Reading a nanobody interface on an Arthrobacter cupin

The target, a cupin domain-containing protein from Arthrobacter: MSVKTAEWFSAPGLELEHQPIPAADVLAGNPGTAIRELEPLDGASVGIWEMTPGTATDTEAEEVFVVLSGKARIEFLDTGDFLDIAAGDVVRLRAGQRTAWTVTQTLRTVYFASE

The starting nanobody: EVQLQASGGGLVQAGGSLRLSCAASGRTDEIYVMAWFRQAPGKEREFVTAITWSDGSTSYTDSVKGRFTISRDNAKNTVYLEMNSLKPEDTAVYYCATGPNRRGRRPSSASRYTYWGQGTQVTVSS

Here is the predicted structure of the unmutated complex.
Amino acid sequence: MSVKTAEWFSAPGLELEHQPIPAADVLAGNPGTAIRELEPLDGASVGIWEMTPGTATDTEAEEVFVVLSGKARIEFLDTGDFLDIAAGDVVRLRAGQRTAWTVTQTLRTVYFASE
Amino acid sequence: EVQLQASGGGLVQAGGSLRLSCAASGRTDEIYVMAWFRQAPGKEREFVTAITWSDGSTSYTDSVKGRFTISRDNAKNTVYLEMNSLKPEDTAVYYCATGPNRRGRRPSSASRYTYWGQGTQVTVSS
Repeated sequence: MSVKTAEWFSAPGLELEHQPIPAADVLAGNPGTAIRELEPLDGASVGIWEMTPGTATDTEAEEVFVVLSGKARIEFLDTGDFLDIAAGDVVRLRAGQRTAWTVTQTLRTVYFASE
Repeated sequence: EVQLQASGGGLVQAGGSLRLSCAASGRTDEIYVMAWFRQAPGKEREFVTAITWSDGSTSYTDSVKGRFTISRDNAKNTVYLEMNSLKPEDTAVYYCATGPNRRGRRPSSASRYTYWGQGTQVTVSS
């Protein structure tokens, strides 16, 4: 999106195109993910991310995200700890964490990640 | 699983041009982004350029901006790297890579990419 004074758009209203999660990472259901990447901030990656219902594993990047909508559980596979997350929650993930995400209501987030 | 076949490398004099191709096959519904990386002898692999499959948006490392162009062909599941004004420092094995959408990783990060081709040699003589 291009604006004259500042850039803005409605993240909850943004239409996103989903792709299936690779089968090797799917534990249950047929979840998909979508992403809208934004211009980086001082080298940090910024974007909108969404996952539809299902369970899938991932290896995390160093990031903070804010949940805009939906419900999910994040299980941290190395420790057995978990978080139940919903709109308004702010989560910090560490690079290399092995996770399983179980989404029960399509989860949309804004993320900020360092590289 | 996605298989990638890179081709089009060769020997060219400085100032010359080459066009590389990377054809994808297999589970092409797992493709979100495709990229070129390169590795010169004795150096670490470095990012060259990437294109997002869905909207065609591109990124380039600074040293190739204005000289290299990445493009895609929907019908062939293929990306191209058009390399112009080649310099001896562009000499490297060029690898194509691809992967699904992933948050939190830049197109310039090798960790963004799940599948890698075998590479094609580009040699630029002075």

The site combines a target stretch from Gln19 to Ala23, a strand from Thr33 to Glu37, and a patch where the aromatics Trp49, Trp101 and Tyr111 meet the acids Asp58, Glu60 and Glu63. The nanobody approaches with CDR1 and an arginine-rich CDR3. All structures and outcomes here are computed, and none is measured.

Numbering runs sequentially along each chain, without an antibody scheme. Substitutions are always in the binder, and each step is made on and compared with the incumbent, the best design so far.

1. Bearing the Asp29 to Ala substitution, the binder is predicted to bind less strongly. Asp29, in CDR1, only grazes target Gln19 and Pro20, yet the variant has no reliable pose. Such slight contacts do not explain the loss.

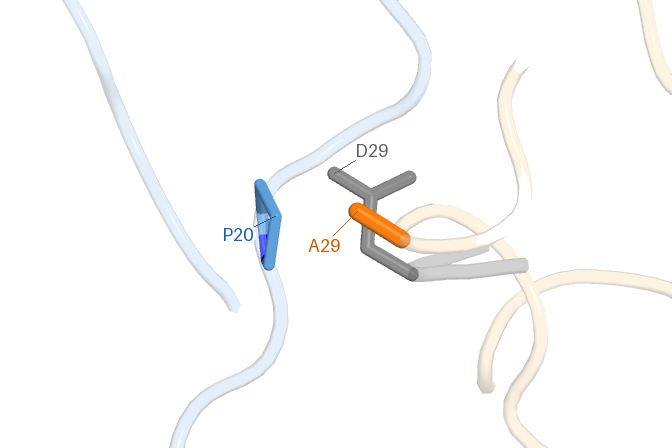
Asp29 to Ala beside target Pro20, with the old side chain gray, the new one orange and target residues blue. The close-ups each come from a single predicted structure, whose polar contacts are dashed; the text counts only contacts that most of the models share.

2. The variant with Arg103 to Lys, Arg106 to Phe and Ser109 to Ile is predicted to bind less strongly. In the incumbent's CDR3, Arg103 lies against the target's three aromatics and forms salt bridges with its three nearby acids, while Arg106 and Ser109 hydrogen-bond to the target's Gly43 backbone and Glu115. Phe and Ile side chains cannot make those bonds, but with no dependable pose the cause stays open.

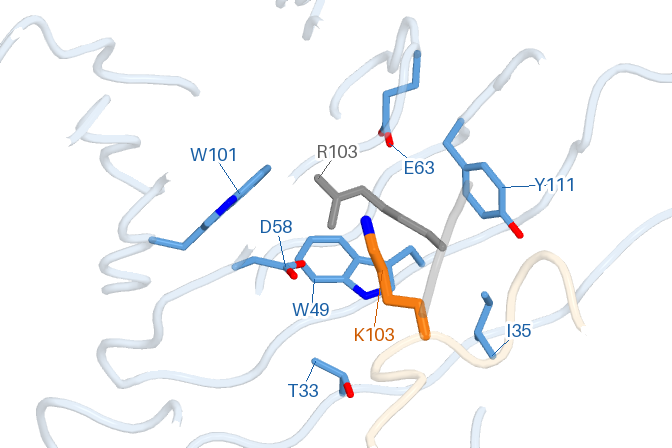
Arg103 to Lys, overlaid on the earlier pose, among target Thr33, Ile35, Trp49, Asp58, Glu63, Trp101 and Tyr111.

3. Carrying Tyr32 to Asp and Ser111 to Tyr, the binder is greatly impaired in predicted binding and cannot be placed confidently. Tyr32 rests on target Gln19 and Ile35, while Ser111 only brushes target Glu115. Trading a ring for a carboxylate beside an isoleucine may be costly, though the added bulk at binder position 111 could matter too.

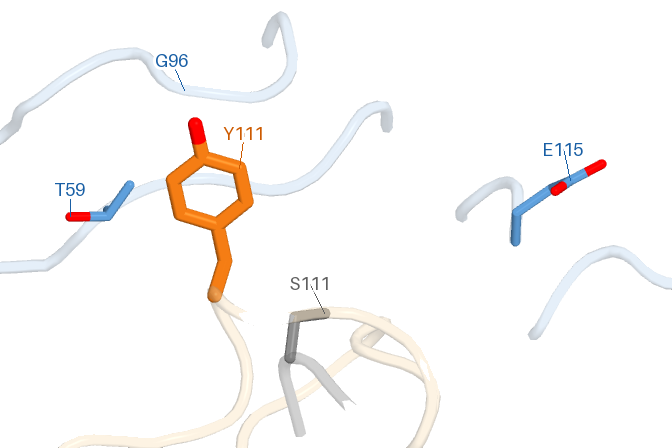
Ser111 to Tyr near target Thr59, Gly96 and Glu115.

4. Under Glu30 to Trp, interaction with the target is expected to be favoured, and this variant becomes the incumbent. Glu30 touches only target Pro22, whereas Trp30 covers Pro20, Pro22 and Ala23. Proline rings stack well against aromatics, so the broad indole probably suits this nonpolar stretch, enough to outweigh binder Tyr32 losing contact with target Gln19.

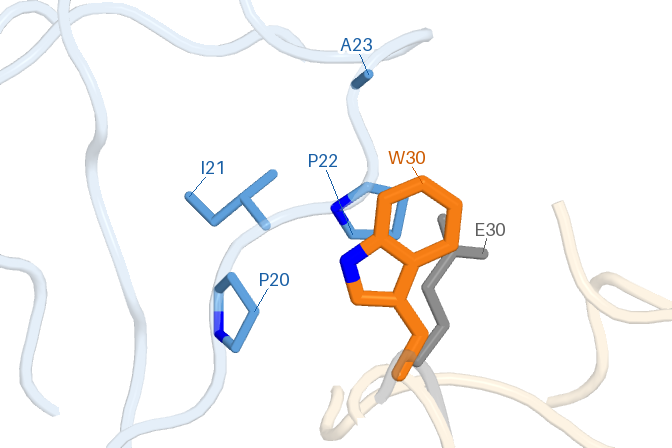
Glu30 to Trp alongside target Pro20, Ile21, Pro22 and Ala23.

5. Asp29 to Glu, Ser54 to Asn and Asn101 to Ile, modelled together against the target, give a gain in affinity, and all three are carried forward. Glu29 stays on target Pro20 and adds a backbone hydrogen bond to Gln19. Asn54, in CDR2, hardly reaches target Glu17. Ile101 gives up the asparagine's hydrogen bonds to target Thr33 but packs across Gln19, Thr33, Ala34 and Ile35. That wider nonpolar contact plausibly helps, although no substitution is isolated. Binder Arg103 loses its bridge to target Asp58 along the way.

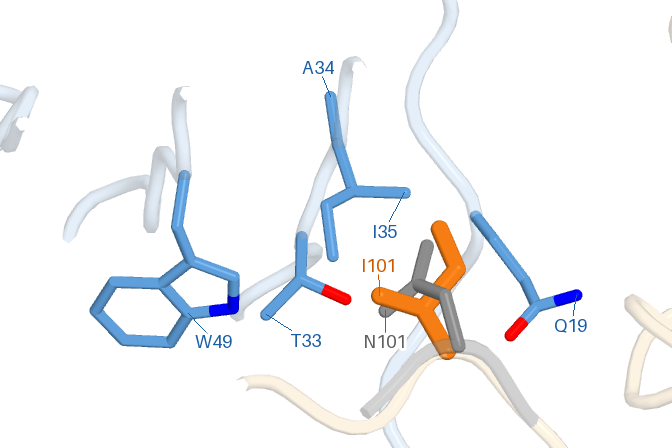
Asn101 to Ile with target Gln19, Thr33, Ala34, Ile35 and Trp49.

6. If Ile31 to Phe, Pro100 to Ser and Ile101 to Thr go ahead, the incumbent is predicted to remain by far the better binder. Ile31 bonds to target Gln19 through its backbone, Pro100 sits on target Pro22, and Ile101 covers the neighbouring strand. No trustworthy pose emerges. A looser CDR3 with less nonpolar surface is one possible reason.

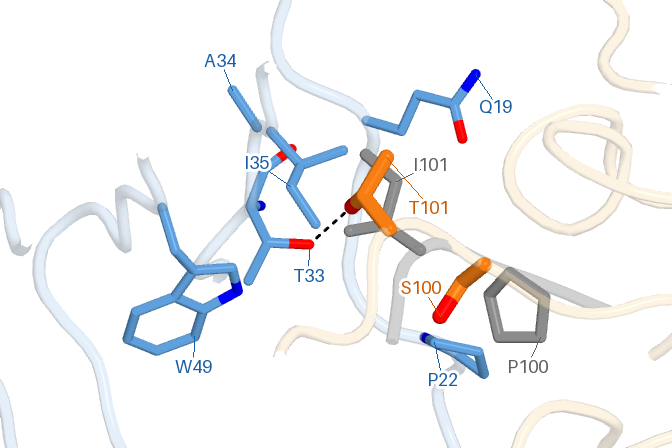
Ile101 to Thr and Pro100 to Ser near target Gln19, Pro22, Thr33, Ala34, Ile35 and Trp49.

7. Bearing Ile101 to Met, Arg103 to Asn and Arg106 to Phe, the binder is expected to bind much less strongly, and its placement is uncertain. Asn lacks the reach and charge that let Arg103 pair with target Glu60 and Glu63. That makes it a suspect, but Met also reshapes the side chain lying on target Ile35, and Phe replaces a residue whose backbone bonds to target Glu115.

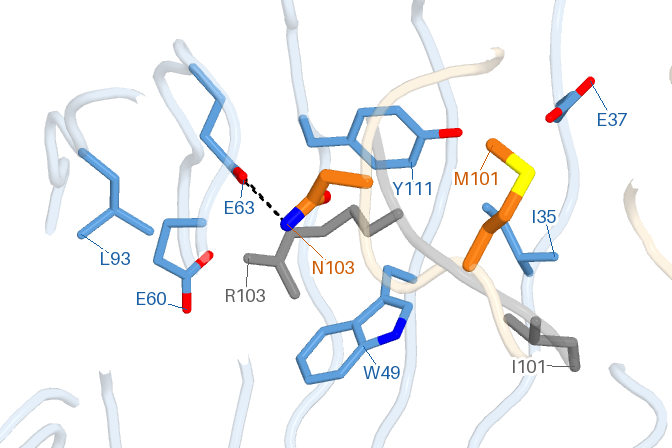
Arg103 to Asn and Ile101 to Met among target Ile35, Glu37, Trp49, Glu60, Glu63, Leu93 and Tyr111.

8. The variant with Val33 to Ala and Arg102 to Lys is predicted to bind more strongly, and it takes over as incumbent. Binder position 33 has no steady target contact either way. Arg102 bridges to target Asp58 and bonds to the Thr59 backbone, whereas Lys102 merely skims target Ile35. Binder Tyr32 gains packing against target Glu37, so the loops may settle differently, but the contacts do not really account for the improvement.

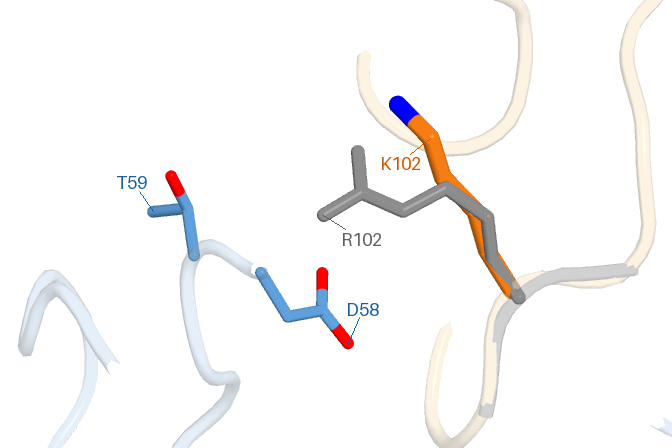
Arg102 to Lys beside target Asp58 and Thr59.

9. Carrying Ile101 to Tyr, Arg106 to Asn and Ser109 to Arg, the binder is severely impaired in computed binding, with no credible pose. Tyr may be too bulky where Ile101 meets the target strand. The other substitutions put at risk the hydrogen bonds from Arg106 and Ser109 to target Gly43 and Glu115.

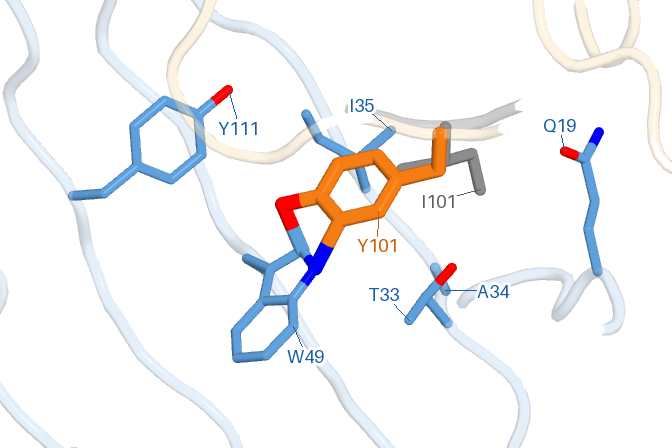
Ile101 to Tyr with target Gln19, Thr33, Ala34, Ile35, Trp49 and Tyr111.

10. Under Glu29 to Ser, Trp30 to Glu and Ile101 to Ala, interaction is predicted to be disfavoured. Ser29 loses the backbone bond to target Gln19, as does binder Ile31. Glu30 gives up target Ala23 and a hydrogen bond to the Pro20 backbone, and Ala101 no longer packs against target Gln19 or Thr33. Gains elsewhere, including binder Arg103 recovering target Asp58, apparently cannot make up for this.

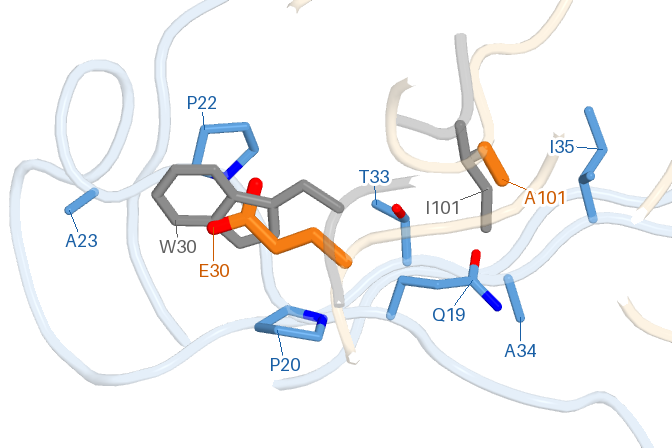
Ile101 to Ala and Trp30 to Glu near target Gln19, Pro20, Pro22, Ala23, Thr33, Ala34 and Ile35.

11. Trp30 to Tyr with Arg112 to Ser, modelled against the target, gives a large loss in affinity. Tyr30 still covers target Pro20 through Pro22, with its hydrogen bond moving to the Ala23 backbone. Ser112 abandons the salt bridge to target Glu37, and binder Tyr32 stops packing against Ile35 and Glu37. The damage therefore seems centred on Glu37, though the smaller ring may contribute.

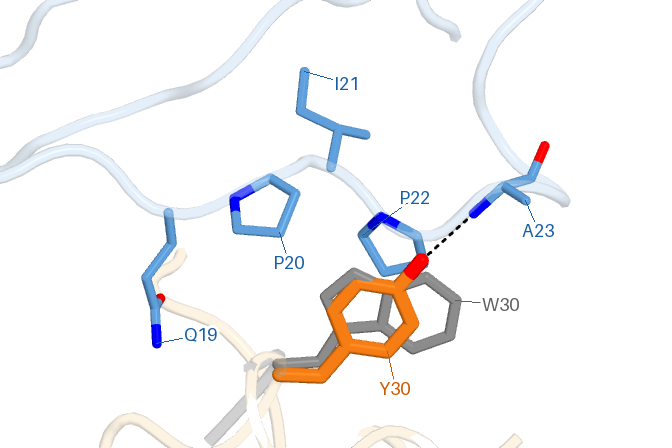
Trp30 to Tyr along target Gln19, Pro20, Ile21, Pro22 and Ala23.

12. If Tyr32 to Lys, Arg103 to Gly and Ser109 to Arg go ahead, the incumbent is expected to stay far ahead. The variant finds no convincing pose. Gly removes the whole side chain that occupies the target's aromatic and acidic patch. Lys removes the ring lying on target Ile35 and the hydroxyl available to Glu37, and Arg replaces a small partner of target Glu115.

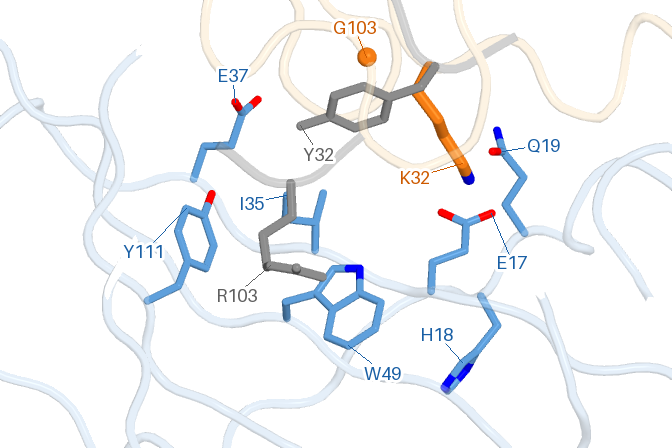
Arg103 to Gly and Tyr32 to Lys, overlaid on the earlier pose, with target Glu17, His18, Gln19, Ile35, Glu37, Trp49 and Tyr111.

13. Bearing Ile31 to Leu, Arg103 to Lys and Ser109 to Arg, the binder is predicted to bind far less strongly. Lys103 keeps target Trp49, Glu63 and Tyr111 but loses Trp101 and the Glu60 bridge, suggesting that a compact amine cannot do everything a flat guanidinium does. Blame may be shared, since Leu31 and Glu29 lose their backbone bonds to target Gln19, and Arg109 touches target Glu115 without the serine's hydrogen bond.

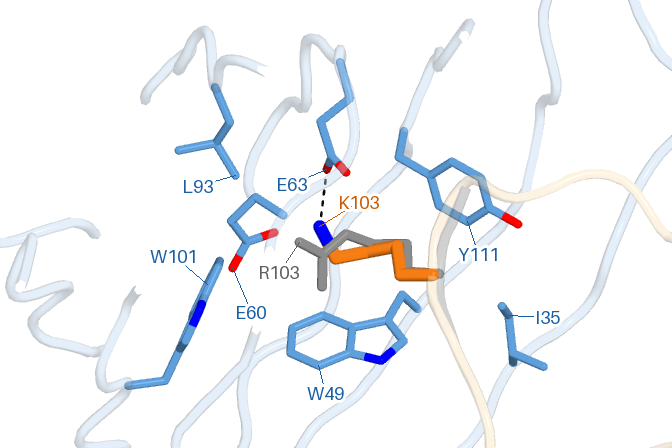
Arg103 to Lys among target Ile35, Trp49, Glu60, Glu63, Leu93, Trp101 and Tyr111.

14. The variant with Ile101 to Tyr and Arg103 to His is expected to bind much less strongly, and its position is unresolved. His is shorter than Arg and mostly neutral, so it seems a poor partner for target Glu60 and Glu63. Tyr may also crowd the target strand around Ile35.

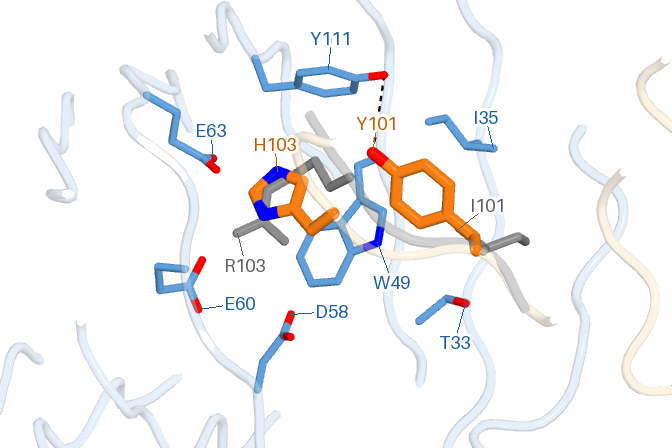
Arg103 to His and Ile101 to Tyr near target Thr33, Ile35, Trp49, Asp58, Glu60, Glu63 and Tyr111.

15. Carrying Ile101 to Arg alone, the binder is heavily impaired in predicted binding. Arg101 makes a new salt bridge to target Glu37 but stops packing against Gln19, Thr33 and Ala34. CDR1 suffers too: Glu29 and Ile31 lose their bonds to target Gln19, and Trp30 comes off Pro22. The compact Ile apparently supports a fit across both loops that an extra charge pair cannot replace.

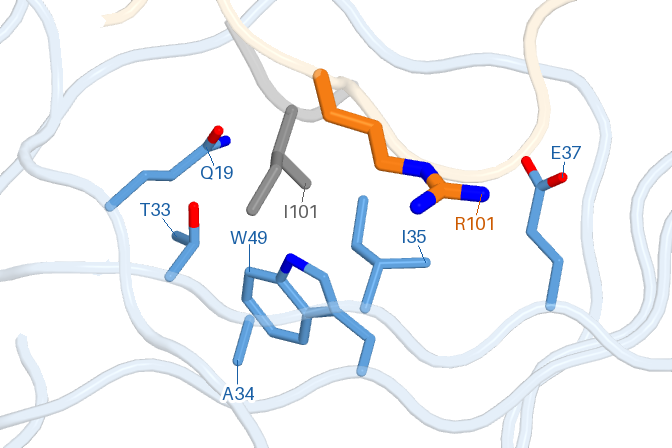
Ile101 to Arg with target Gln19, Thr33, Ala34, Ile35, Glu37 and Trp49.

16. Under Thr52 to Ile and Ala110 to Lys, the computed interaction is essentially unaffected, so the incumbent stays. Neither original residue holds a steady target contact. Ile52 only just reaches target Glu37 and Lys110 finds no lasting partner, which fits two peripheral positions.

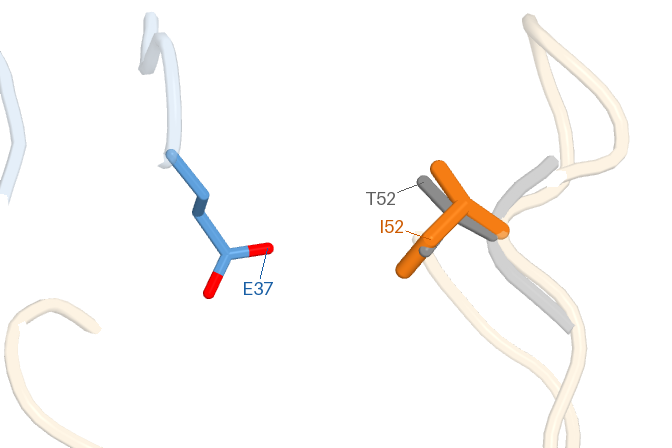
Thr52 to Ile beside target Glu37.

17. Trp30 to Glu with Pro100 to Gly, modelled against the target, gives a steep loss in affinity. Glu30 keeps target Pro22 and bonds to the Ala23 backbone but loses Pro20, while Gly100 scarcely meets Pro22. Binder Glu29 and Ile101 lose their backbone bonds to target Gln19. New bridges from binder Lys102 to target Asp25 and Asp58 do not compensate, suggesting again that close fit matters more than added charge pairs.

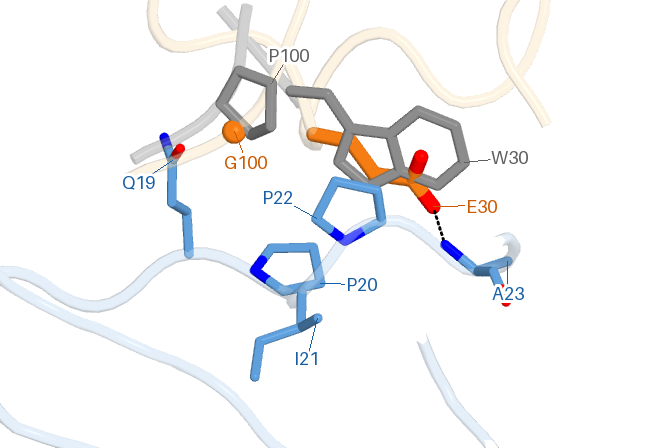
Trp30 to Glu and Pro100 to Gly along target Gln19, Pro20, Ile21, Pro22 and Ala23.

18. If Tyr32 to Asn, Arg103 to Thr and Arg112 to Lys go ahead, the incumbent is predicted to be much the better binder. The variant adopts a different pose. Asn32 leaves target Ile35 and Glu37, Thr103 trades the aromatic patch for hydrogen bonds to target Asp58, and Lys112 moves from target Glu37 to Ser114 and Glu115. Losing several anchors at once probably lets the binder shift.

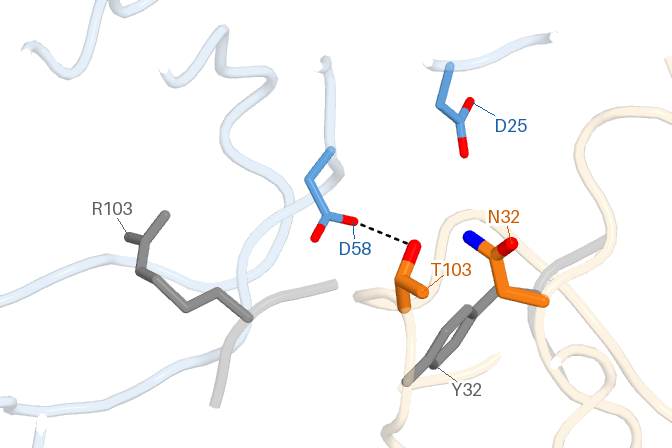
Arg103 to Thr and Tyr32 to Asn with target Asp25 and Asp58, the old binder overlaid on the new pose.

The best design overall comes from step 8 and also carries the substitutions of steps 4 and 5. It is predicted to bind far better than the start, with a confidently modelled interface.

Its sequence: EVQLQASGGGLVQAGGSLRLSCAASGRTEWIYAMAWFRQAPGKEREFVTAITWNDGSTSYTDSVKGRFTISRDNAKNTVYLEMNSLKPEDTAVYYCATGPIKRGRRPSSASRYTYWGQGTQVTVSS

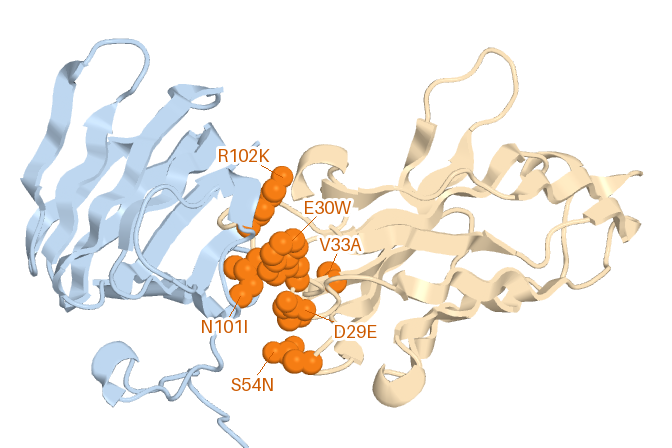
The final complex, with the target pale blue, the binder pale orange and side chains that differ from the start as orange spheres.

For this target, the predictions favor a broad aromatic at binder position 30, with Trp lying over target Pro20 to Ala23, and a compact hydrophobe at 101, with Ile covering target Gln19 and Thr33 to Ile35. These two have single-substitution support. The predictions also favor keeping the backbone bonds from binder residues 29, 31 and 101 to target Gln19, and Pro100 against target Pro22.

The evidence elsewhere comes from combined changes. It points to Arg103 in the target's aromatic and acidic patch, Tyr32 and Arg112 around target Glu37, and Arg106 and Ser109 as polar partners for target Gly43 and Glu115. The predictions argue against Ala at binder position 29, against any tested replacement of Arg103, and against giving up close packing for an extra salt bridge.